# Nanobody substitutions against a TipAS antibiotic-recognition domain

Target, a TipAS antibiotic-recognition domain-containing protein from Eubacteriales: MKGIVEQTELLTKHLTADLSRDTASPEVQEAVSNLIAFCEENNKGIDMGENYWPFTAESYQSNPIYIEVNDRKYGVGASKFIGNAIKEYIDRR

Starting nanobody: QVQLQESGGGLVQAGGSLRLSCAASGSISSLDPMTWYRQAPGKQREWVATMLNPRRIEYASSVEGRFTLSRDNAKNTVYLQMNSLKPEDTAVYYCNLMRYFLHYWGQGTQVTVSS

In silico complex, binder last:
Amino acid sequence: MKGIVEQTELLTKHLTADLSRDTASPEVQEAVSNLIAFCEENNKGIDMGENYWPFTAESYQSNPIYIEVNDRKYGVGASKFIGNAIKEYIDRR
Amino acid sequence: QVQLQESGGGLVQAGGSLRLSCAASGSISSLDPMTWYRQAPGKQREWVATMLNPRRIEYASSVEGRFTLSRDNAKNTVYLQMNSLKPEDTAVYYCNLMRYFLHYWGQGTQVTVSS
């Protein structure tokens, strides 16, 4: 768990490195795809249902606890940025 | 940090019922999906059911109509009611929560359905 937590935080920090970027940009989409792939790999690639990632995007966009925690950790606006990046990723699948 | 504990497994005859519990400790949100998986001997762990929130519940086709998820917010506990059990339902059942791209697992509870 400790190494997985550290790598997840590294990938999230990379995704949120420049919150002025367009979440649809190739750089942001590669970063969010790497984070999602790592998360899915840590769940042994088990099917989580088709609504799992859209719901996660909603949580980052609008859950007050998600916003407070992730904005404090990665910068003001980071939670909504992450949510938007996930939503764009899903829309391209 | 979130910790999960499953309970309610056991031995039951085919056609019987069991109720599994997944109790969470630490801070959880009603927007944190709670998922049941199961793993039979020699098989990969498979998805059973997810409560995305209390109004958005999804089931694997193999259990739909027989299994029901519910939640007790006061106890931070999600229940899996398993009816009309079949020998094919024999497995270790695991509770999972995903938050901030991290998966949290319980230790599992054994369900054995005799024919």
């Amino acid at each position: 768990m400790k190494g997985i937590v550290e790598q997840t935080e590294l990938l999230t920090k990379h995704l949120t490195a420049d919150l002025s970027r367009d979440t649809a940009s190739p750089e942001v989409q590669e970063a969010v795809s790497n984070l999602i792939a790592f998360c899915e790999e840590n769940n042994k690639g088990i099917d989580m249902g088709e609504n799992y990632w859209p719901f996660t995007a909603e949580s980052y966009q609008s859950n007050p606890i998600y916003i407070e925690v992730n904005d404090r950790k990665y910068g003001v606006g980071a939670s909504k940025f992450i949510g938007n990046a996930i939503k764009e990723y899903i829309d391209r699948r | 940090q979130v910790q999960l504990q499953e309970s309610g497994g056991g031995l039951v005859q085919a056609g019987g019922s069991l109720r599994l519990s997944c109790a969470a400790s630490g801070s959880i949100s009603s927007l944190d999906p709670m998922t049941w998986y199961r793993q039979a001997p020699g098989k990969q762990r498979e998805w059973v059911a997810t409560m995305l929130n209390p109004r958005r519940i999804e089931y694997a086709s193999s259990v739909e109509g027989r299994f029901t998820l519910s939640r007790d917010n006061a106890k931070n506990t999600v229940y899996l009611q398993m009816n009309s059990l079949k020998p094919e339902d024999t497995a270790v059942y695991y509770c999972n929560l995903m938050r901030y791209f991290l998966h949290y697992w319980g230790q599992g509870t054994q369900v054995t359905v005799s024919s």

The site was mostly helical. From the binder's CDR3 loop, Phe101 reached into a hydrophobic pocket formed by target Leu35, Cys39, Trp53, Tyr60, Ile82 and Ile86. CDR1 and CDR2 lay against target Tyr52, Phe55 and Tyr66, while the framework met target Asn43 and Ile46.

Every structure and binding outcome described here was computed, not measured. Residues are numbered sequentially along each chain, without an antibody scheme. Each round modified the best design so far, and its substitutions were carried forward only where stated.

Round 1. CDR3 received lysine in place of Arg99, which had grazed target Tyr66, and leucine in place of Tyr100, which had rested on target Tyr66 and Val69. Versus the starting design, this variant was predicted to bind worse. The pose shifted, Lys99 had no stable partner, and Leu100 made only glancing contacts. Leucine may have covered this surface less well than an aromatic ring, though the two effects were not separated.

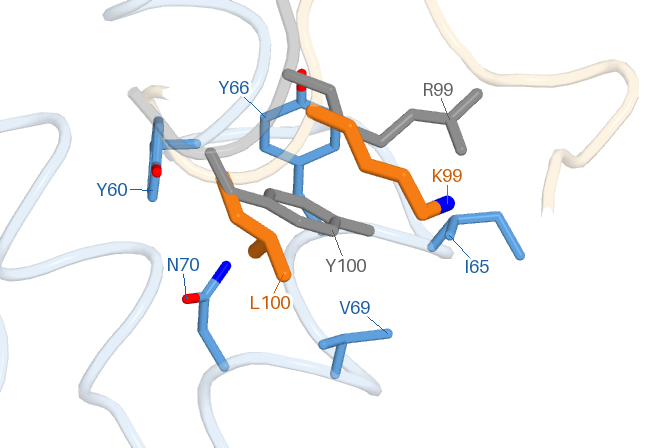
Leucine in place of Tyr100 and lysine in place of Arg99 near target Tyr66 and Val69, with old side chains gray, new ones orange and target residues blue. These views use one predicted model apiece and draw its polar contacts as dashes; the text follows the consensus of the predictions, so the two can differ.

Round 2. Leucine went in place of CDR1 Pro33, which had touched target Tyr52 and Phe55, and arginine in place of CDR3 Tyr104, which had touched target Met1. With these substitutions, predicted affinity fell sharply. Leu33 kept proline's partners, but Arg104 found none, and the binder shifted, losing the hydrogen bond from its Asp32 to target Tyr66. Either proline's rigidity or tyrosine's packing may have been missed.

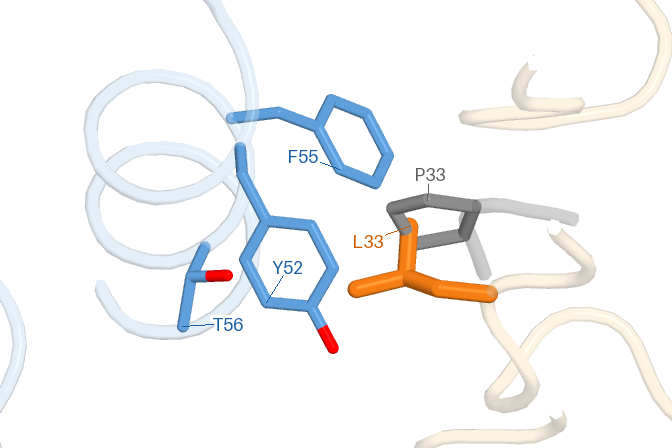
Leucine in place of Pro33 beside target Tyr52, Phe55 and Thr56.

Round 3. The binder took tyrosine in place of CDR1 Asp32, which had hydrogen-bonded to target Tyr66, and isoleucine in place of CDR3 Leu102, which had touched target Ile4, Val5 and Thr8. The pair appeared beneficial to modelled binding and was carried forward. Tyr32 lay against target Ile65 and Tyr66, Ile102 retained target Val5 and Thr8, and binder Leu31 gained a backbone hydrogen bond to target Asn63. A ring plausibly suited this largely nonpolar patch better than a carboxylate, but neither substitution was tested alone.

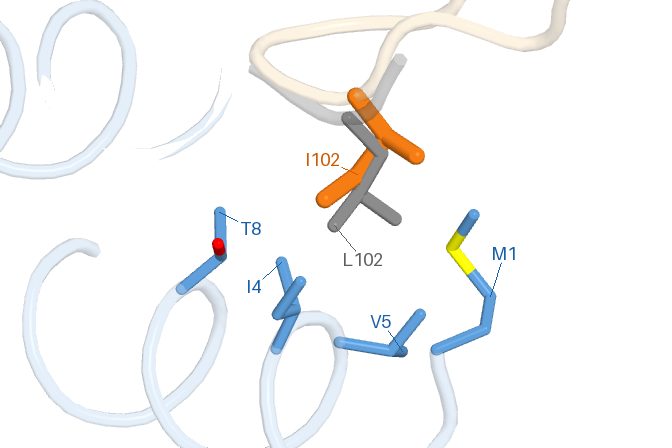
Isoleucine in place of Leu102 beside target Ile4, Val5 and Thr8.

Round 4. CDR3 received arginine in place of Tyr100, which had contacted target Tyr60, Tyr66 and Val69, and leucine in place of the pocket residue Phe101. The prediction was greatly impaired binding. Arg100 kept target Val69 but sat near the like charge of target Lys73, while Leu101 no longer reached target Ile82 and Ile86. Repulsion and an underfilled pocket could both have contributed.

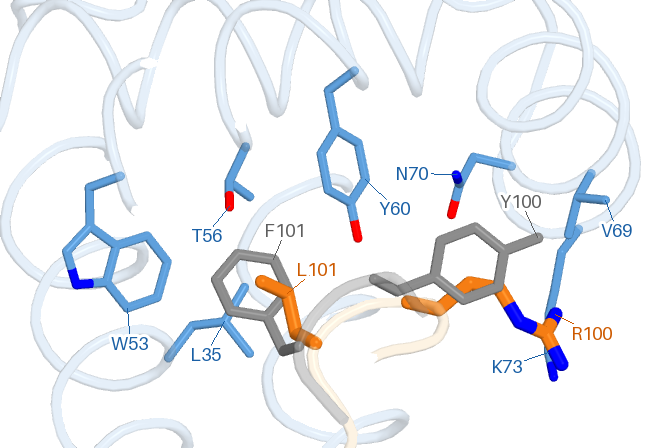
Leucine in place of Phe101 and arginine in place of Tyr100, with target Trp53, Tyr60 and Lys73.

Round 5. Isoleucine went in place of both Tyr32, which had rested on target Ile65 and Tyr66, and Pro33, which had brushed target Ser59 and Tyr66. Versus the best design so far, the variant was predicted to bind far worse. Ile33 reached target Tyr52 and Phe55, but Ile32 had no lasting contact, and the backbone bond to target Asn63 disappeared. Adjacent beta-branched residues may have distorted CDR1.

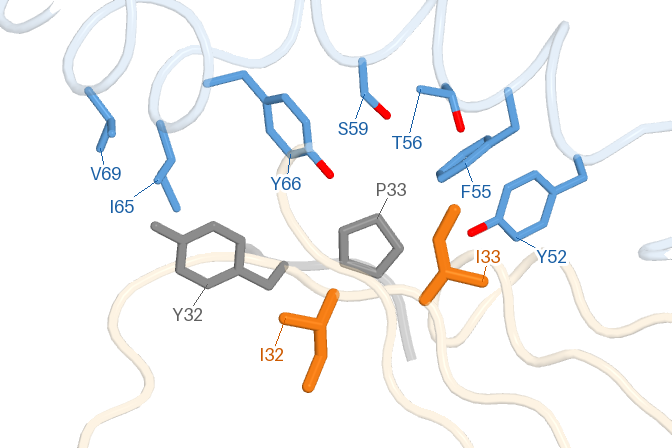
Isoleucines in place of Tyr32 and Pro33 near target Tyr52, Phe55, Ile65 and Tyr66.

Round 6. The substitutions were tyrosine in place of CDR1 Leu31, which had engaged target Asn63 and Ile65, and serine in place of CDR2 Leu52, which had touched target Phe55 and Glu58. Computed affinity fell. Tyr31 leaned on target Asn63 without the backbone bond, and Ser52 kept only target Phe55. Small, polar serine probably offered less packing surface, although tyrosine may have shared the cost.

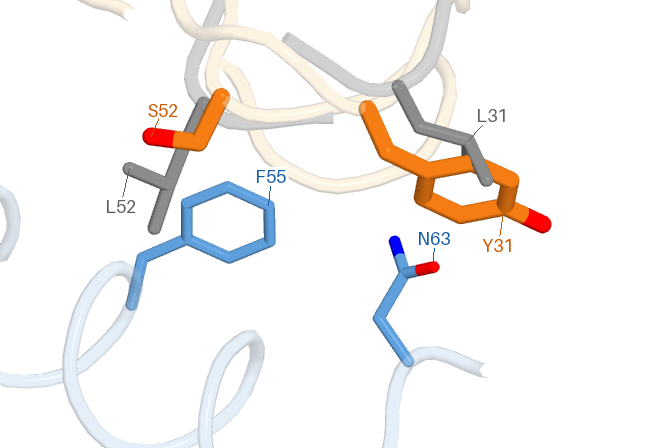
Tyrosine in place of Leu31 and serine in place of Leu52 near target Phe55 and Asn63, with the old binder laid onto the new pose.

Round 7. CDR3 took isoleucine in place of both Met98, which had touched target Tyr52 and made a backbone hydrogen bond to target Tyr66, and Phe101 in the pocket. This appeared detrimental to predicted binding. Ile98 kept the packing but not the bond, and Ile101 fell short of target Ile82 and Ile86. As with leucine, a smaller aliphatic side chain seemed unable to fill the pocket.

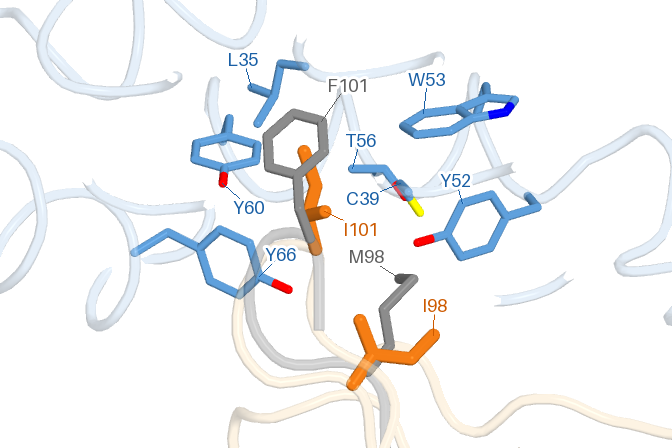
Isoleucines in place of Met98 and Phe101 among target Leu35, Tyr52, Trp53 and Tyr60.

Round 8. The sole substitution was tyrosine in place of Phe101, adding a hydroxyl to the ring in the pocket. The model indicated severely impaired binding. Tyr101 touched target Thr8 but lost target Ile82 and Ile86, and binder His103 and Trp105 lost their contacts with target Asn43. The nonpolar pocket probably could not accommodate the hydroxyl's polarity or extra length.

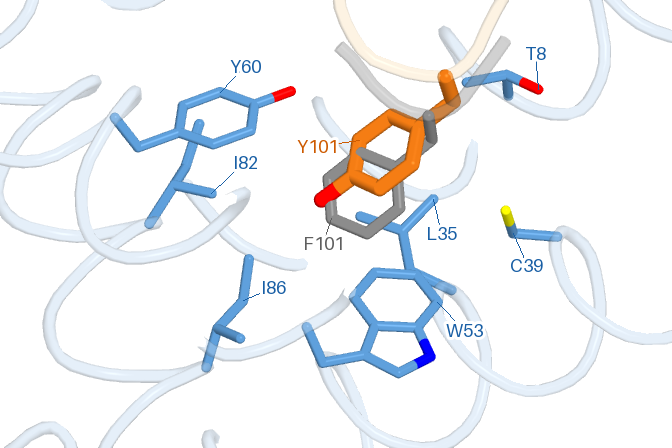
Tyrosine in place of Phe101 among target Thr8, Trp53, Tyr60, Ile82 and Ile86.

Round 9. Glutamate went in place of Pro33, in light contact with target Ser59 and Tyr66, and arginine in place of Ile102, which had rested on target Val5 and Thr8. Versus the best design so far, the pair was expected to bind worse. Glu33 hydrogen-bonded to both of proline's neighbours, but binder Leu31 and Tyr32 lost contacts, and Arg102 kept only target Val5. The new bonds apparently did not repay the lost packing and the cost of desolvating charges.

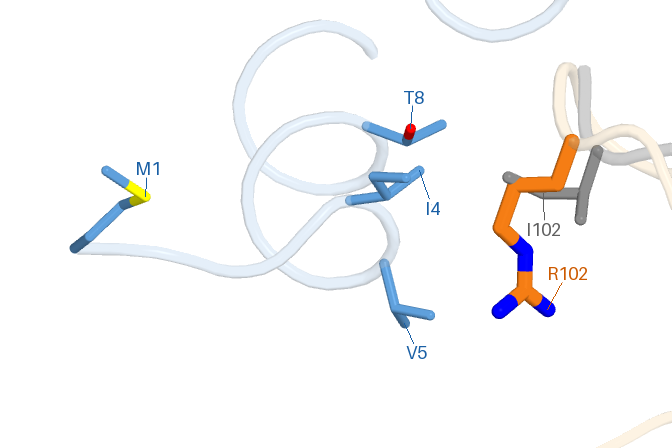
Arginine in place of Ile102 beside target Val5 and Thr8.

Round 10. The binder received isoleucine in place of Leu31, which had engaged target Asn63 and Ile65, and aspartate in place of the pocket's Phe101. Its predicted affinity dropped steeply. No reliable pose emerged, so contacts could not explain the result. On chemical grounds, a short, charged side chain would be a poor match for a hydrophobic cavity.

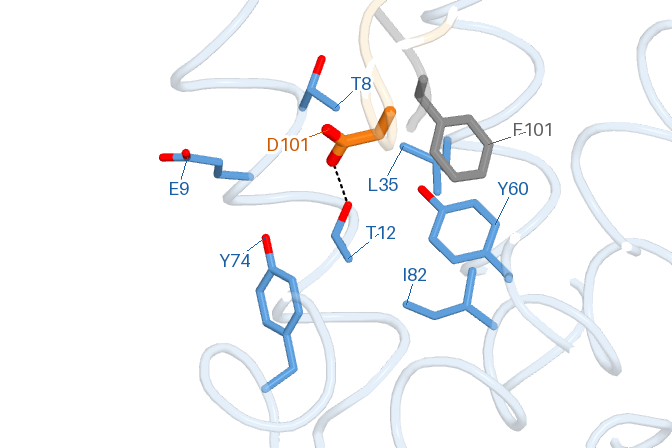
Aspartate in place of Phe101, with target Thr8, Leu35, Tyr60 and Ile82.

Round 11. CDR1 took tyrosine in place of Leu31 and glycine in place of Tyr32, which together had covered target Asn63, Ile65 and Tyr66. The pair appeared roughly inconsequential for modelled binding and was not kept. Both new residues merely grazed target Tyr66, but in a shifted pose binder Pro33, Asn53 and Glu58 gained contacts with target Tyr52, Phe55 and Asn51, respectively. These may have compensated, suggesting that Tyr32 was not indispensable.

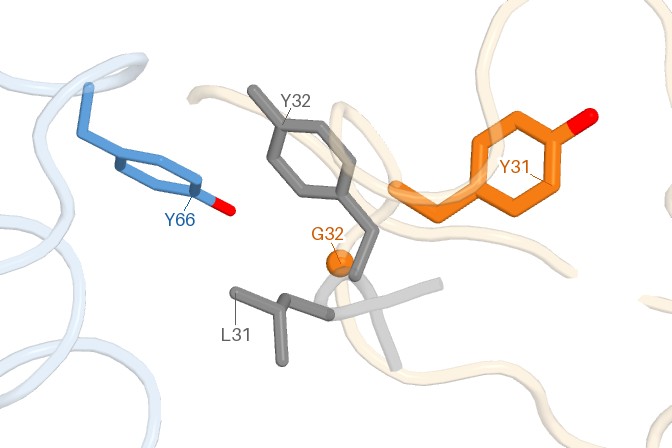
Tyrosine in place of Leu31 and glycine in place of Tyr32 near target Tyr66, with the old binder laid onto the new pose.

Round 12. Valine went in place of Leu31, which had touched target Ile65 and made the backbone bond to target Asn63. The prediction was improved binding, and valine was carried forward. Val31 nestled against target Asn63, Ile65 and Tyr66, and binder Pro33 regained target Tyr52 and Phe55, although some other packing was lost. The shorter side chain probably let CDR1 settle more snugly.

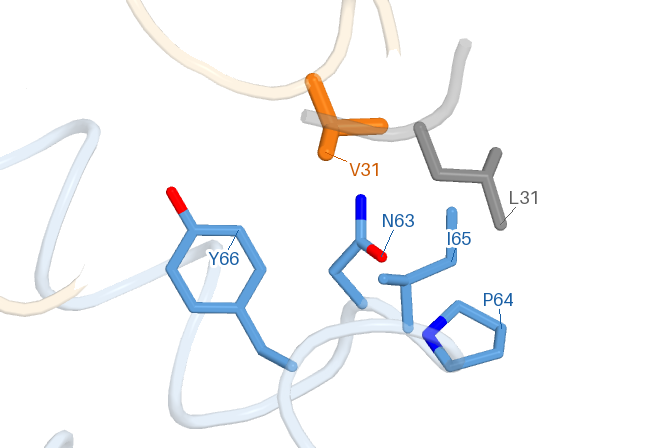
Valine in place of Leu31 beside target Asn63, Ile65 and Tyr66.

Round 13. Phenylalanine went in place of Val31, which had touched target Asn63, Ile65 and Tyr66, and glycine in place of Phe101 in the pocket. Versus the best design so far, this was predicted to bind far worse. The pose was too uncertain to assign contacts. Emptying the pocket was a likely cause, though added bulk in CDR1 could not be excluded.

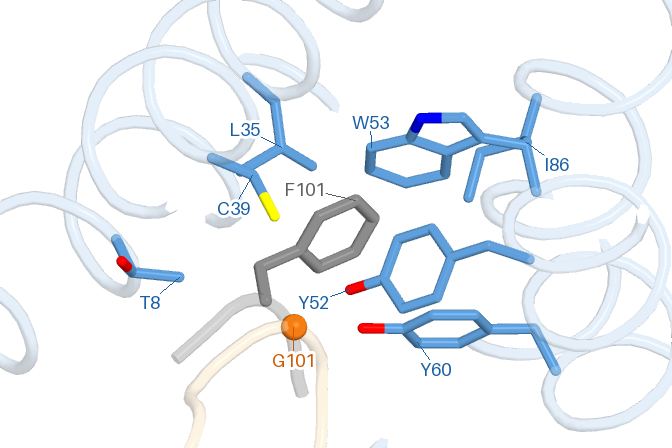
Glycine in place of Phe101, with target Leu35, Trp53, Tyr60 and Ile86.

Round 14. CDR3 received lysine in place of Met98, which had lain against target Tyr52 and Trp53. Through this one substitution, computed affinity fell sharply. Lys98 kept target Tyr52 and hydrogen-bonded to target Thr56, but lost target Trp53, and CDR1 shed some packing. The likely cost was a partly buried positive charge with nothing to balance it.

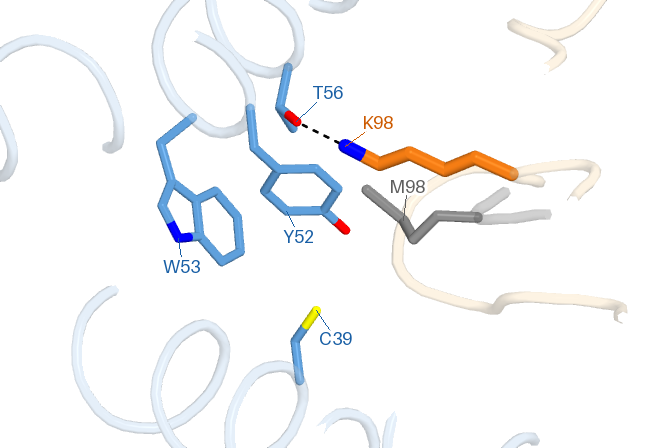
Lysine in place of Met98 beside target Tyr52, Trp53 and Thr56.

Round 15. The binder took histidine in place of Val31, which had met target Asn63, Ile65 and Tyr66, and threonine in place of Tyr100, which had met target Tyr66 and Val69. The pair appeared highly detrimental to predicted binding. His31 retained only target Ile65, and Thr100 just brushed target Thr8 and Tyr60. Reduced packing around target Tyr66 from both loops may explain the decline.

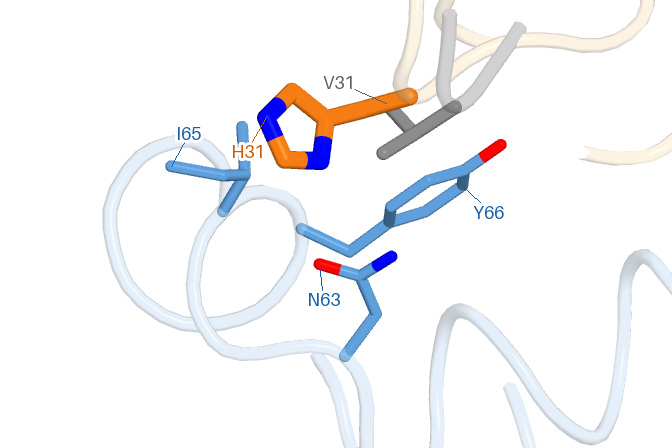
Histidine in place of Val31 beside target Asn63, Ile65 and Tyr66.

Round 16. Asparagine went in place of both Pro33 and Leu52, each of which had touched target Tyr52 and Phe55. The model indicated impaired binding. Each asparagine kept just one aromatic partner, although Asn33 added a hydrogen bond to target Thr56. This patch seemed to prefer nonpolar cover to polar amides.

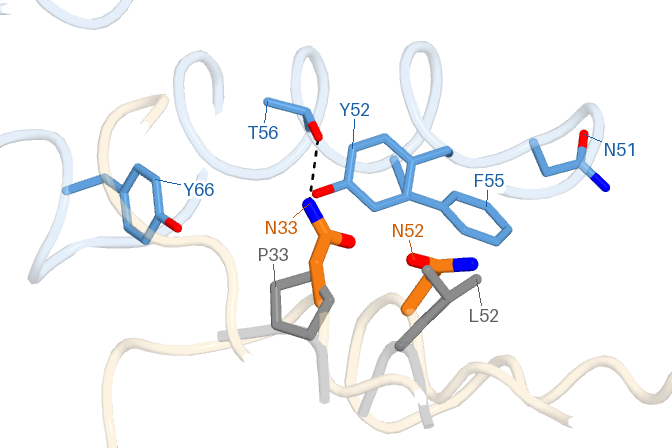
Asparagines in place of Pro33 and Leu52 near target Tyr52, Phe55 and Thr56.

Round 17. CDR3 received lysine in place of Met98, which had touched target Tyr52 and Trp53, and aspartate in place of His103, which had touched target Cys39 and Asn43. Versus the best design so far, the pair was predicted to bind better and was carried forward. Both new residues hydrogen-bonded to target Tyr52, and Asp103 also bonded to target Asn43. Since lysine alone had fared badly in the same background, aspartate made the difference, perhaps by balancing its charge within a shared polar network. Aspartate alone was not tested.

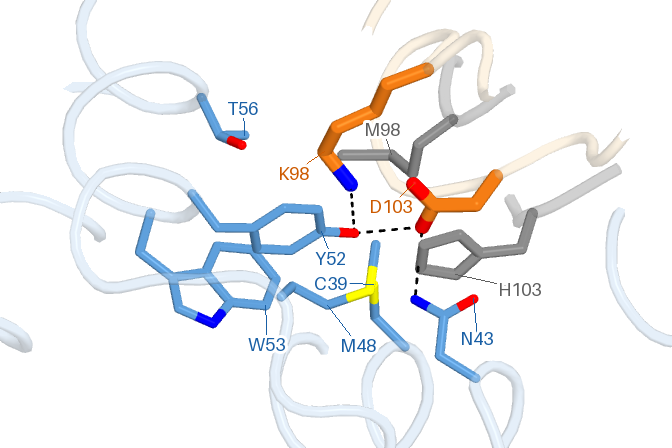
Aspartate in place of His103 and lysine in place of Met98 near target Asn43, Tyr52 and Thr56.

Round 18. Glutamine went in place of Lys98 and proline in place of Asp103, both hydrogen-bond partners of target Tyr52. Modelled affinity fell steeply. Gln98 bonded to target Asn43 and Pro103 rested on target Asn42 and Asn43, but neither bonded to target Tyr52. Dismantling that network probably mattered, and proline may also have constrained the loop unfavorably.

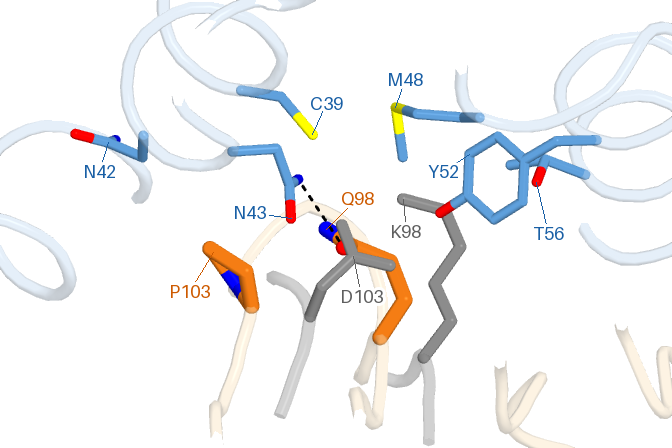
Glutamine in place of Lys98 and proline in place of Asp103 near target Asn42, Asn43 and Tyr52.

Round 19. The binder took alanine in place of Tyr32, which had touched target Tyr66, and aspartate in place of Tyr100, which had covered target Tyr60, Tyr66 and Val69. This appeared detrimental to predicted binding. Ala32 had no stable partner, while Asp100 hydrogen-bonded to target Tyr60 and Asn70 but gave up packing against target Tyr66 and Val69. The polar bonds apparently could not replace the lost aromatic surfaces.

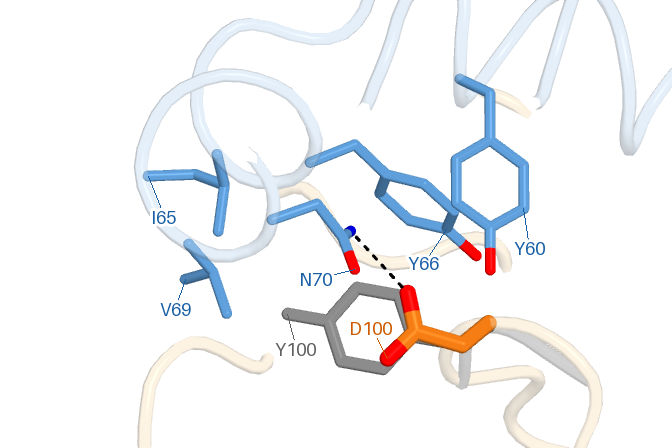
Aspartate in place of Tyr100 near target Tyr60, Tyr66, Val69 and Asn70.

The best design overall came from round 17 and was predicted to bind far better than the start. It carried Val31, Tyr32, Lys98, Ile102 and Asp103.

Final nanobody: QVQLQESGGGLVQAGGSLRLSCAASGSISSVYPMTWYRQAPGKQREWVATMLNPRRIEYASSVEGRFTLSRDNAKNTVYLQMNSLKPEDTAVYYCNLKRYFIDYWGQGTQVTVSS

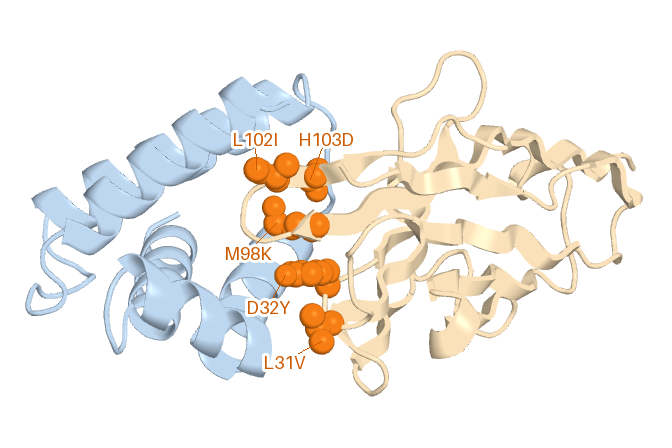
The whole final complex, with the target pale blue, the binder pale orange and side chains that differ from the start as orange spheres.

Above all, the predictions favored phenylalanine at binder position 101, reaching target Ile82 and Ile86. Every design with a smaller, charged or hydroxyl-bearing residue there fared worse, though only tyrosine was tested alone. They also favored tyrosine at binder position 100 against target Tyr66 and Val69, and nonpolar binder Pro33 and Leu52 near target Phe55, on the evidence of paired substitutions.

Compact valine was preferred at binder position 31, beside target Asn63 and Ile65. Binder Tyr32 and Ile102 helped as a pair, packing against target Tyr66 and against target Val5 and Thr8, respectively. Charge was favored as the combination of binder Lys98 and Asp103 around target Tyr52 and Asn43. The predictions argued against introducing that lysine without its acidic partner, placing a positive charge near target Lys73, and trading ring or nonpolar packing for isolated hydrogen bonds.